Side-chain swaps in an antibody against a putative pterin-4-alpha-carbinolamine dehydratase

The target is a putative pterin-4-alpha-carbinolamine dehydratase, or possibly one domain of it. The site spans a helix, neighboring strands and their connecting loops, where acidic side chains mix with hydrophobic ones. All structures and binding effects here are a model's predictions, and none has been measured.

Target sequence: MNTLNNQPCEACRADAPEVSEQEKESLFPQIPEWIQVEEDGVEKLQRHFSFRNFEQALAFTNQVGQLAEREGHHPAILTEYGKVTVTWWTHKINGLHRNDFICAAKTDTLLDQ

Starting antibody Fv: VH: EVQLQQSGPELVKPGASVKMSCKASGYTFTNYRMHWVKQKPGQGLEWIGYIDNDNGDTKYNEKFKGKATLTSDKSSSTAYMELSSLTSEDSAVYYCARQGYFSYWGQGTLVTVSA VL: DIVMTQSPATLSVTPGDRVSLSCRASQSIRPNLHWYRQKSHESPRLLIKYANQRVSGIPSRFSGSGSGSDFTLSINSVEPEDVGVYYCQNGGPKGTTFGSGTKLEIK

Here is the predicted structure of the unmutated complex.
Amino acid sequence: MNTLNNQPCEACRADAPEVSEQEKESLFPQIPEWIQVEEDGVEKLQRHFSFRNFEQALAFTNQVGQLAEREGHHPAILTEYGKVTVTWWTHKINGLHRNDFICAAKTDTLLDQ
Amino acid sequence: EVQLQQSGPELVKPGASVKMSCKASGYTFTNYRMHWVKQKPGQGLEWIGYIDNDNGDTKYNEKFKGKATLTSDKSSSTAYMELSSLTSEDSAVYYCARQGYFSYWGQGTLVTVSA
Amino acid sequence: DIVMTQSPATLSVTPGDRVSLSCRASQSIRPNLHWYRQKSHESPRLLIKYANQRVSGIPSRFSGSGSGSDFTLSINSVEPEDVGVYYCQNGGPKGTTFGSGTKLEIK
Repeated sequence: MNTLNNQPCEACRADAPEVSEQEKESLFPQIPEWIQVEEDGVEKLQRHFSFRNFEQALAFTNQVGQLAEREGHHPAILTEYGKVTVTWWTHKINGLHRNDFICAAKTDTLLDQ
Repeated sequence: EVQLQQSGPELVKPGASVKMSCKASGYTFTNYRMHWVKQKPGQGLEWIGYIDNDNGDTKYNEKFKGKATLTSDKSSSTAYMELSSLTSEDSAVYYCARQGYFSYWGQGTLVTVSA
Repeated sequence: DIVMTQSPATLSVTPGDRVSLSCRASQSIRPNLHWYRQKSHESPRLLIKYANQRVSGIPSRFSGSGSGSDFTLSINSVEPEDVGVYYCQNGGPKGTTFGSGTKLEIK
């Protein structure tokens, strides 16, 4: 059962700590298709989504954008022919916050709509 | 506790192939890349490549394209590396390591290529 | 390709000495610079990530500094267990490279 997708994003202070390795042990199993990557020294959550064509990829992109606006937390979205790459991290702390895991889990639920 | 357990030492003949393993435990295997690193006796570290354990995508150091092949098996949380067309230059210890800064390393697999 | 140059190749010291190990990248790398120590017959051990972030369990005598293309690992007061080879690593997204290493010896 994935409980992250039922939680709202939390307020994040600029001095909030990044999620610890110990916290990740409970969070990552809930989003098994997301991979930790690092870009320019910042740890991020990334998943590639595949679609039949660009129209479907763009529609999914818009769904992710709407999710981001509802949660007040925003990802990078790269849309290509038949593929969308979604990357979540928390800009204020330059790294991973619980909100990134919440939004990753919610992004996954968009596939069932 | 995170652990990376590698397969045992291999003594092989020139021209043969060898496949070694790296079994992960203590974390969700698909959330992290697995990297492979070569170290010849008395020499430094040389990056071979990585595999995304979720989807099987790989990236190789150009030097090892055609020499090394990386695969993994989600169901057993095990990453594999196969070395082909072995020569004495391939005699080394081979490590697996998790992620882009390597907090966790396997114990190494010694490969000795001898006629 | 980014070449990582370490100096000196060998450093012989007395316990208690303060030492600095240099790592230079052929191009500017952002803070994706990591430091390792490898003791004889062991796997490398991560000491510092992202140029200056000491990893949990690493003694406070170890510190890292630098940015761009020039990086330094400092050991305030060398202890006998610090013997080994120290490697820097460019951990950038295009692939990773290691420096040639600095061997630290007790005189």

Numbering runs sequentially along each chain. Antibody residues are marked heavy or light, and all others belong to the target. Each round alters the incumbent, the best design so far, and is judged against it.

At the start, heavy N31 in CDR-H1 hydrogen-bonds to the backbone of target I31, W34 and Q36, and joins heavy Y32 in packing on F28. Heavy R33 and heavy D52 rest on I35, heavy R98 forms a salt bridge with E21, and heavy Y101 hydrogen-bonds to E43. The light chain meets the target around E38 and G41.

Round 1 is heavy D54R, in CDR-H2, and it is favored by the calculation. The aspartate only grazes target E33, whereas the arginine packs on E33 and I35 and hydrogen-bonds to the backbone of E33 and Q46. The gain plausibly comes from removing a negative charge beside a glutamate and supplying a side chain long enough to lie against the surface. The swap is kept.

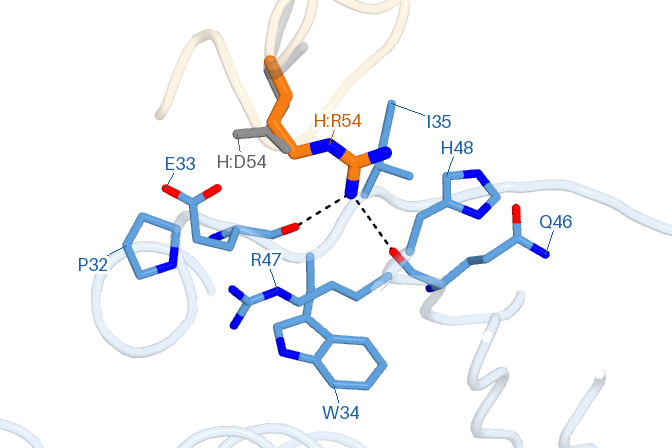
Heavy D54R near target E33, I35 and Q46, with the old side chain gray, the new one orange and target residues blue. Throughout, dashed lines are the polar contacts of just the one model drawn; the text follows the consensus of the predictions, so the two can differ.

Round 2 combines heavy Y101K in CDR-H3 with light G91N in CDR-L3, and the calculation favors the pair. The lysine trades the tyrosine's hydrogen bond to target E43 for salt bridges with E21 and E43, though it comes near the like-charged K24. The asparagine packs on and hydrogen-bonds to E38, which the glycine hardly reached. Hydrogen bonds from heavy T30 to the P32 backbone and from light Y50 to E38 are lost. Both swaps suit an acidic surface, so the credit cannot be divided, and both enter the incumbent.

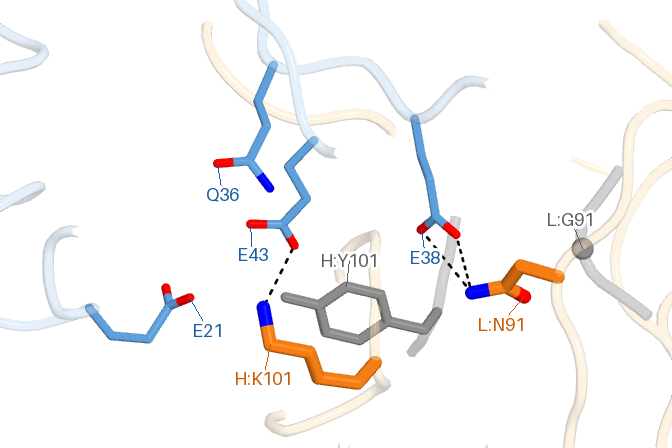
Heavy Y101K/light G91N with target E21, Q36, E38 and E43.

In round 3, heavy G26M leaves the prediction about level. This CDR-H1 position only brushes target E25, as glycine or as methionine, so the added hydrophobic bulk seems to find nothing to cover. Glycine stays.

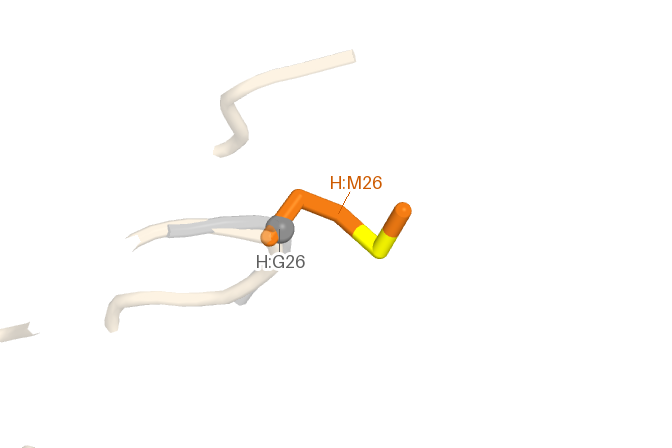
Heavy G26M, with no target residue close enough to be drawn.

Round 4 tries heavy G26E, and the calculation has no real preference. The glutamate also makes only glancing contact with target E25, probably too remote for the like charges to matter. The incumbent stands.

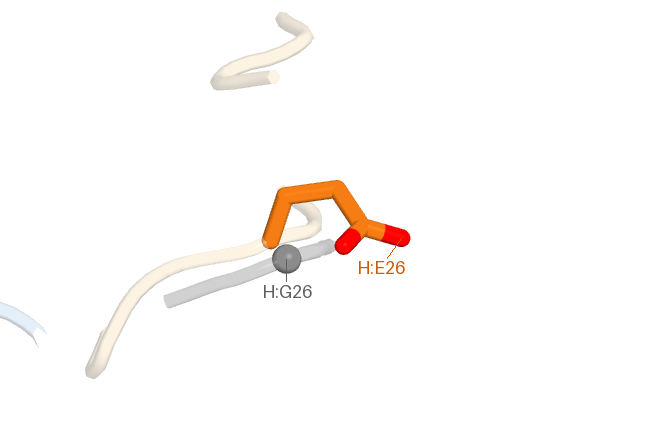
Heavy G26E, with no target residue within drawing range.

Round 5, heavy D52E/heavy R98L/light R30L, is strongly disfavored by the calculation. The variant cannot be placed reliably on the target, so only the old contacts can be read. Heavy D52 in CDR-H2 packs on I35, heavy R98 in CDR-H3 pairs with E21, and light R30 in CDR-L1 lies against D40 and hydrogen-bonds to its backbone. Stripping positive charges from an acidic interface could hurt, as could lengthening the side chain against I35. None of the swaps is kept.

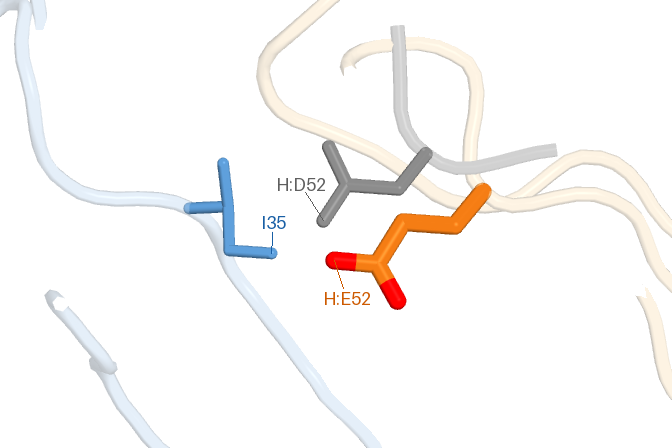
Heavy D52E beside target I35.

Heavy G26L/heavy D52S/light N91D makes up round 6, and the calculation disfavors it by a wide margin. No dependable pose emerges. Serine may give up the packing of heavy D52 on target I35, while light D91 would put a carboxylate where the asparagine hydrogen-bonds to E38. Heavy position 26 is a weaker suspect, given its earlier tolerance, but no swap is isolated here. The set is dropped.

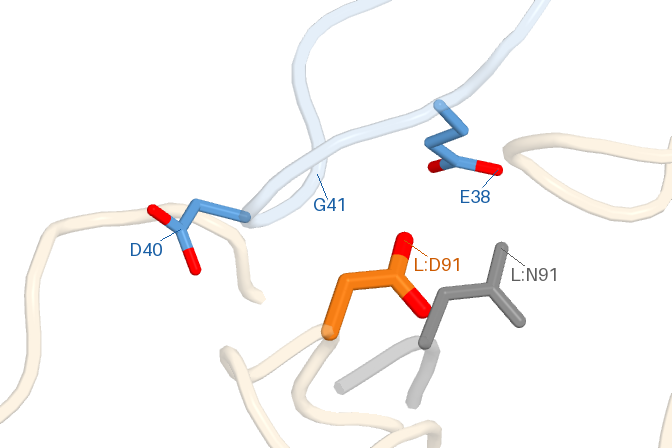
Light N91D with target E38, D40 and G41.

Round 7 brings heavy Q99G, in CDR-H3, which the calculation favors. The glutamine hydrogen-bonded to the target Q36 backbone in the starting design, but by now it merely skims Q36, V37 and E38, and the glycine skims only Q36. The gains appear elsewhere: heavy N31 hydrogen-bonds to the P32 backbone, heavy K101 forms a salt bridge with E18, and heavy S103 packs on E21. Removing the side chain may give the loop room or flexibility to settle. This becomes the incumbent.

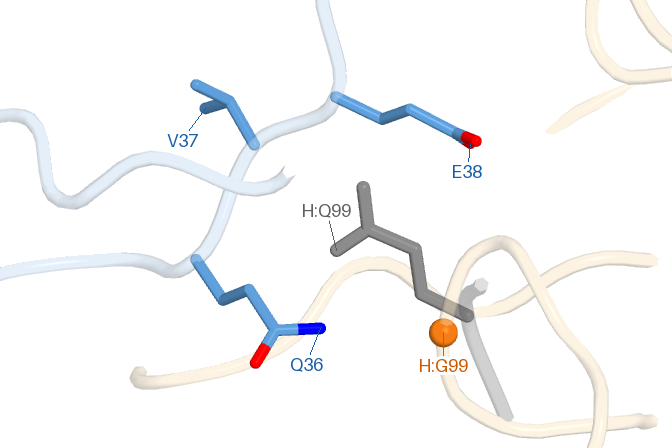
Heavy Q99G alongside target Q36, V37 and E38.

For round 8 the swaps are heavy D52L/light P93N, and the result is heavily disfavored. The model finds no convincing placement. In the incumbent, heavy D52 packs on target I35, while light P93 in CDR-L3 scarcely meets D40. Leucine might look a natural partner for isoleucine, but the aspartate could be shaping its own loop, as could the proline. Both original residues stay.

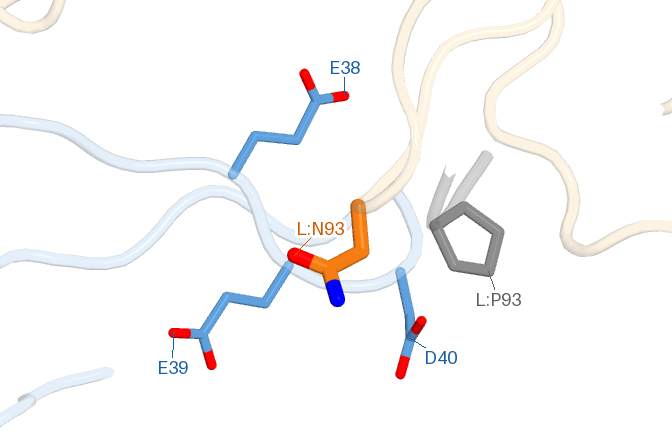
Light P93N near target E38, E39 and D40, with the variant laid onto the earlier design's pose.

Light P31D, in round 9, is neither favored nor disfavored. At this stage the CDR-L1 position has no lasting target contact with either residue. Light Y50 gains a hydrogen bond to the G41 backbone and heavy K101 loses its salt bridge with E18, changes that may offset each other. The proline is retained.

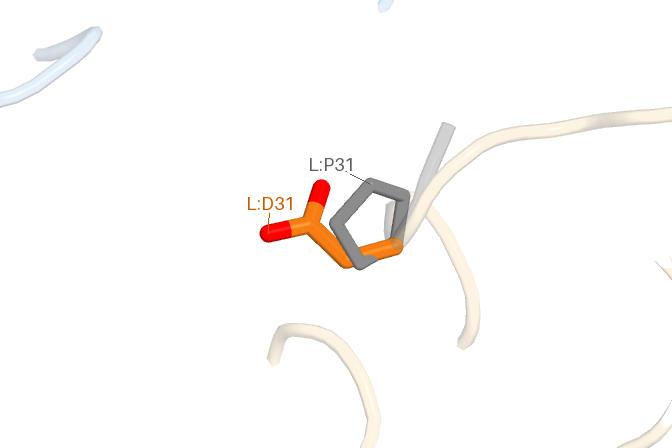
Light P31D, with no target residue near enough to be drawn.

Round 10 joins heavy N55L/heavy S103Y/light V55M, and the calculation comes out in its favor. In CDR-H2, the leucine packs on target H48, which the asparagine only grazed. In CDR-H3, the tyrosine packs on E21 as the serine did, but with a broader surface to offer. Light position 55, in CDR-L2, makes no steady contact before or after. Heavy K101 also ceases to sit near K24. Better packing and less repulsion are plausible causes, though no single swap can claim the gain. All three are carried forward.

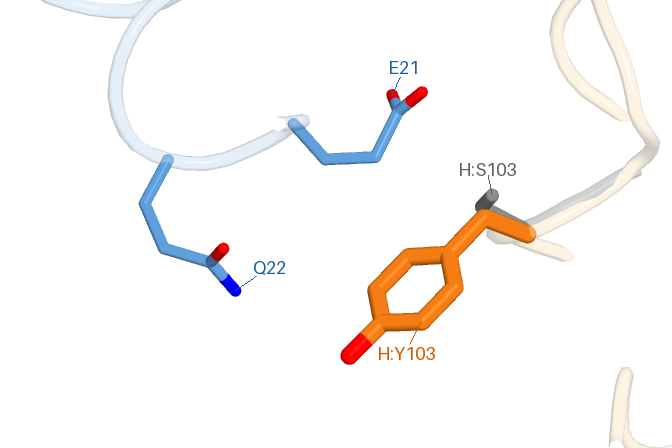
Heavy S103Y with target E21 and Q22.

Round 11 is light P93H, which makes little difference to the calculation. The proline's faint contact with target D40 disappears, and the histidine finds no regular partner. The incumbent is unchanged, but this tolerance shifts suspicion for round 8 toward heavy D52L.

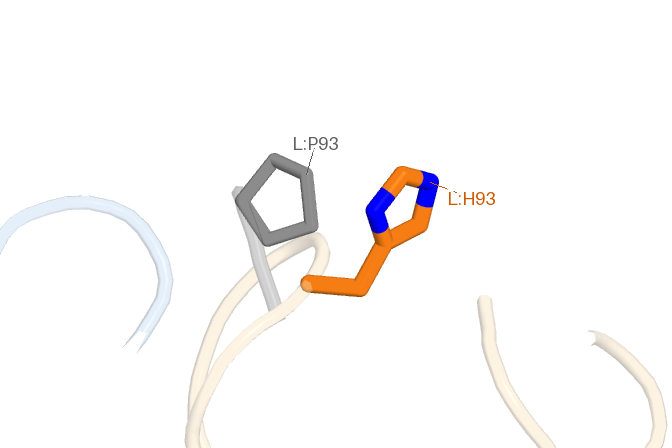
Light P93H, with the old binder laid onto the new pose and no target residue close enough to be drawn.

The calculation sharply disfavors round 12, heavy D52F/heavy G99Y. The complex has no trustworthy pose. An aromatic ring replaces the small aspartate against target I35, and another goes near Q36, where removing a side chain had helped. Crowding at either place is a reasonable guess, and neither swap is adopted.

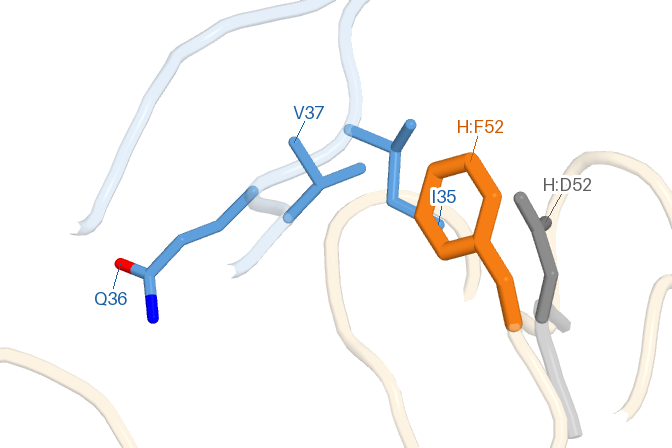
Heavy D52F near target I35, Q36 and V37, with the variant laid onto the earlier design's pose.

In round 13, heavy Y103R alone is strongly disfavored. The tyrosine packs on target E21, but the arginine hardly reaches it, despite the opposite charges. Other incumbent contacts go too: the hydrogen bond from heavy R33 to the E38 backbone, and the salt bridges from heavy R98 to E25 and heavy K101 to E18. Serine and tyrosine both pack here, so another positive charge near heavy R98 and heavy K101 may be unsettling the loop. Tyrosine stays.

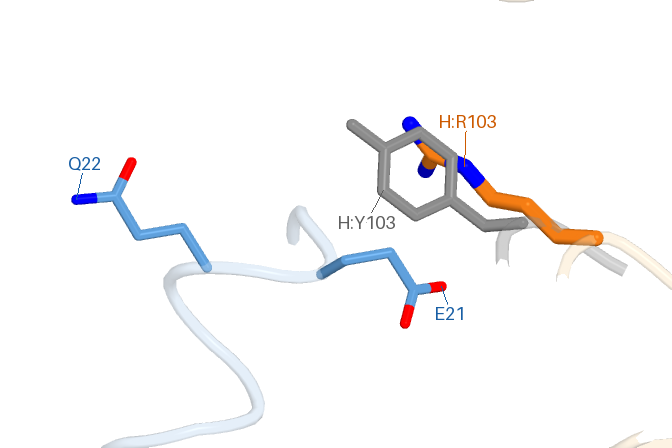
Heavy Y103R with target E21 and Q22.

Round 14 tests heavy G26K, and the outcome is essentially a tie. Like the glycine, the lysine just brushes target E25, and it forms no salt bridge. Heavy N31 picks up a hydrogen bond to the I31 backbone without evident benefit. The swap is not taken.

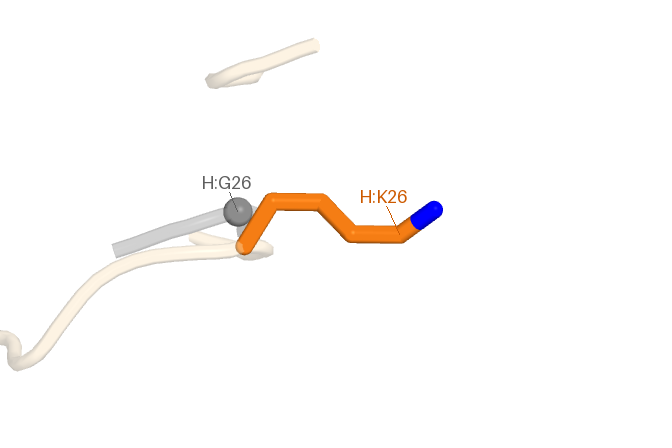
Heavy G26K, with no target residue in range to be drawn.

With light R30S in round 15, the calculation stays about where it was. The arginine's hydrogen bond to the target D40 backbone is lost, and serine offers no steady replacement. That contact appears dispensable, which makes the heavy swaps likelier culprits in round 5. The incumbent keeps its arginine.

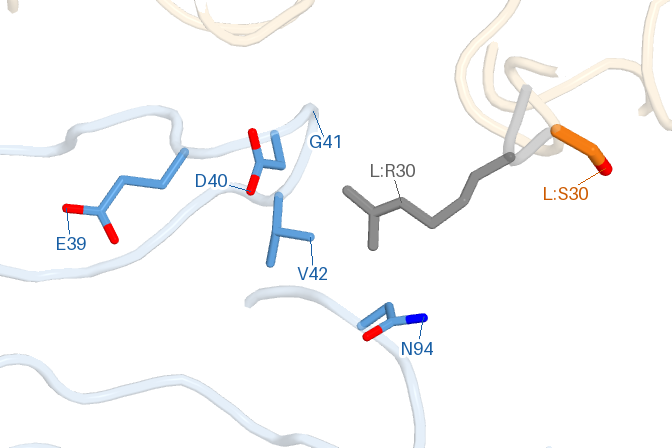
Light R30S near target D40, G41 and N94.

Round 16, heavy R54M, comes out roughly even. The arginine now packs on target E33, forms a salt bridge with it and hydrogen-bonds to its backbone, but also lies near the positive R47. Methionine sheds both the polar contacts and that repulsion, and packs on E33 and W34. This suggests that round 1 owed more to reach and the loss of aspartate than to positive charge. Arginine remains.

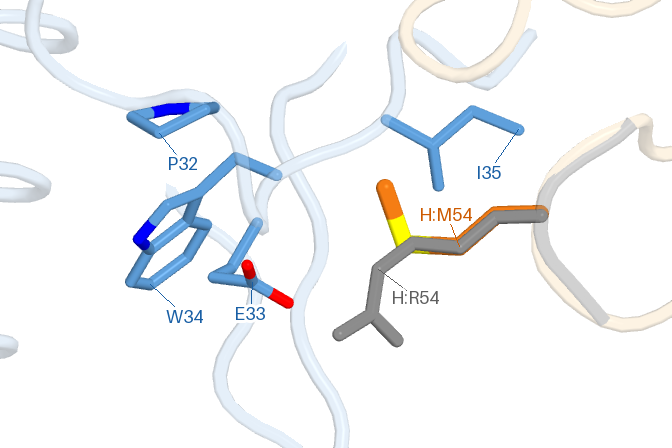
Heavy R54M with target P32, E33, W34 and I35.

Round 17 changes CDR-H3 by heavy R98G/heavy G100P/heavy Y103E, and is severely disfavored by the calculation. No credible binding pose is found. The swaps remove the arginine that bridges to target E21 and E25, stiffen the backbone at a glycine skirting Q36, E38 and E43, and put an acid where tyrosine packs on E21. Any of these could be enough, and all are discarded.

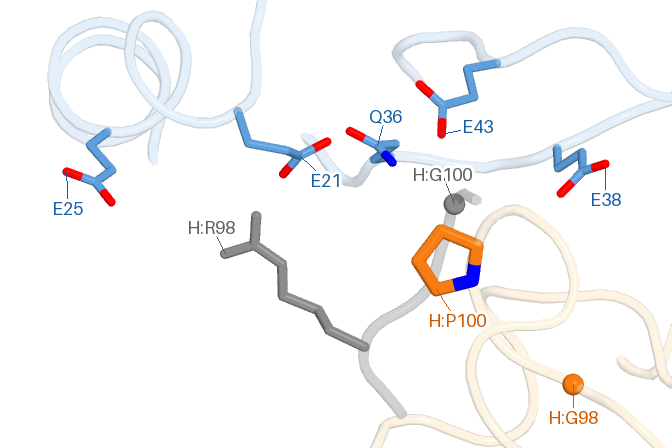
Heavy G100P/heavy R98G with target E21, E25, Q36, E38 and E43.

In round 18, heavy Y27W draws no clear preference. Either ring at this CDR-H1 position makes only marginal contact with target E25, so the larger one seems to add little. Heavy N31 gains a hydrogen bond to the I31 backbone, but the incumbent holds.

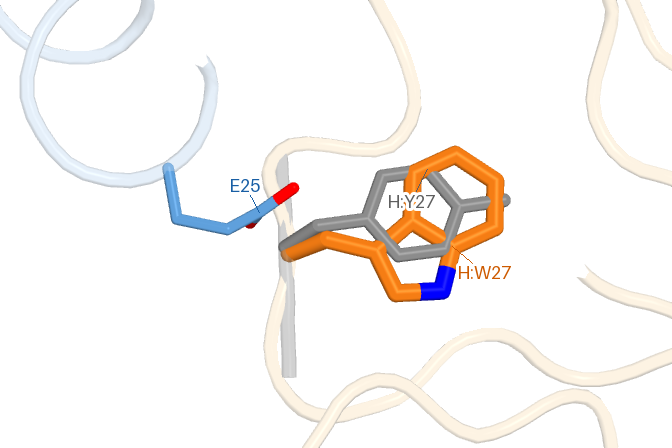
Heavy Y27W beside target E25.

The best design overall is the one from round 10, carrying heavy D54R/N55L/Q99G/Y101K/S103Y and light V55M/G91N. The calculation favors it far above the start and is confident of its interface.

Final design: VH: EVQLQQSGPELVKPGASVKMSCKASGYTFTNYRMHWVKQKPGQGLEWIGYIDNRLGDTKYNEKFKGKATLTSDKSSSTAYMELSSLTSEDSAVYYCARGGKFYYWGQGTLVTVSA VL: DIVMTQSPATLSVTPGDRVSLSCRASQSIRPNLHWYRQKSHESPRLLIKYANQRMSGIPSRFSGSGSGSDFTLSINSVEPEDVGVYYCQNNGPKGTTFGSGTKLEIK

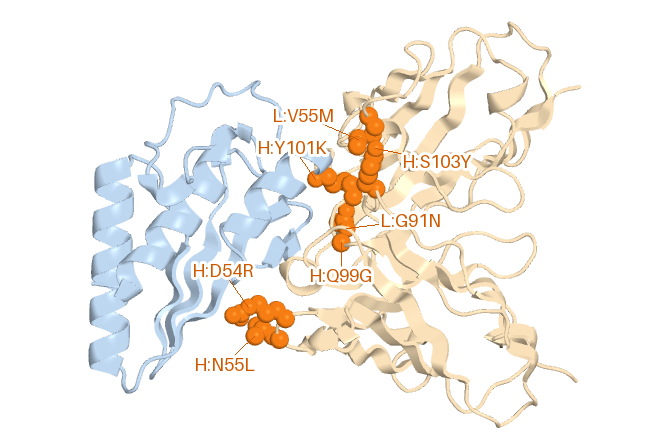
The whole final complex, with the target pale blue, the binder pale orange and side chains that differ from the start as orange spheres.

Against this target, the predictions favor well-placed positive charges facing the glutamates, with packing around them. Heavy R98 pairs with E21 and E25, heavy K101 with E18 and E43, and light K49, from the framework, with E18, which also meets light Y50. Heavy 103 suits an uncharged residue that packs on E21, such as tyrosine, and heavy 99 suits glycine. Heavy N31 supplies hydrogen bonds to the backbone of P32, W34 and Q36, and shares F28 with heavy Y32, while heavy R33 rests on V37 and bonds to the E38 backbone. In CDR-H2, the predictions favor a long side chain at heavy 54, either arginine or methionine, and the best design sets leucine at heavy 55 against H48.

They argue against arginine at heavy 103 and, less directly, against losing heavy R98, adding bulk at heavy 99 or placing acids against E21 and E38. Heavy D52 is safest left on I35: every variant replacing it is strongly disfavored, although each carries other swaps. Single changes at heavy 26 and 27 and light 30, 31 and 93 offer little predicted gain.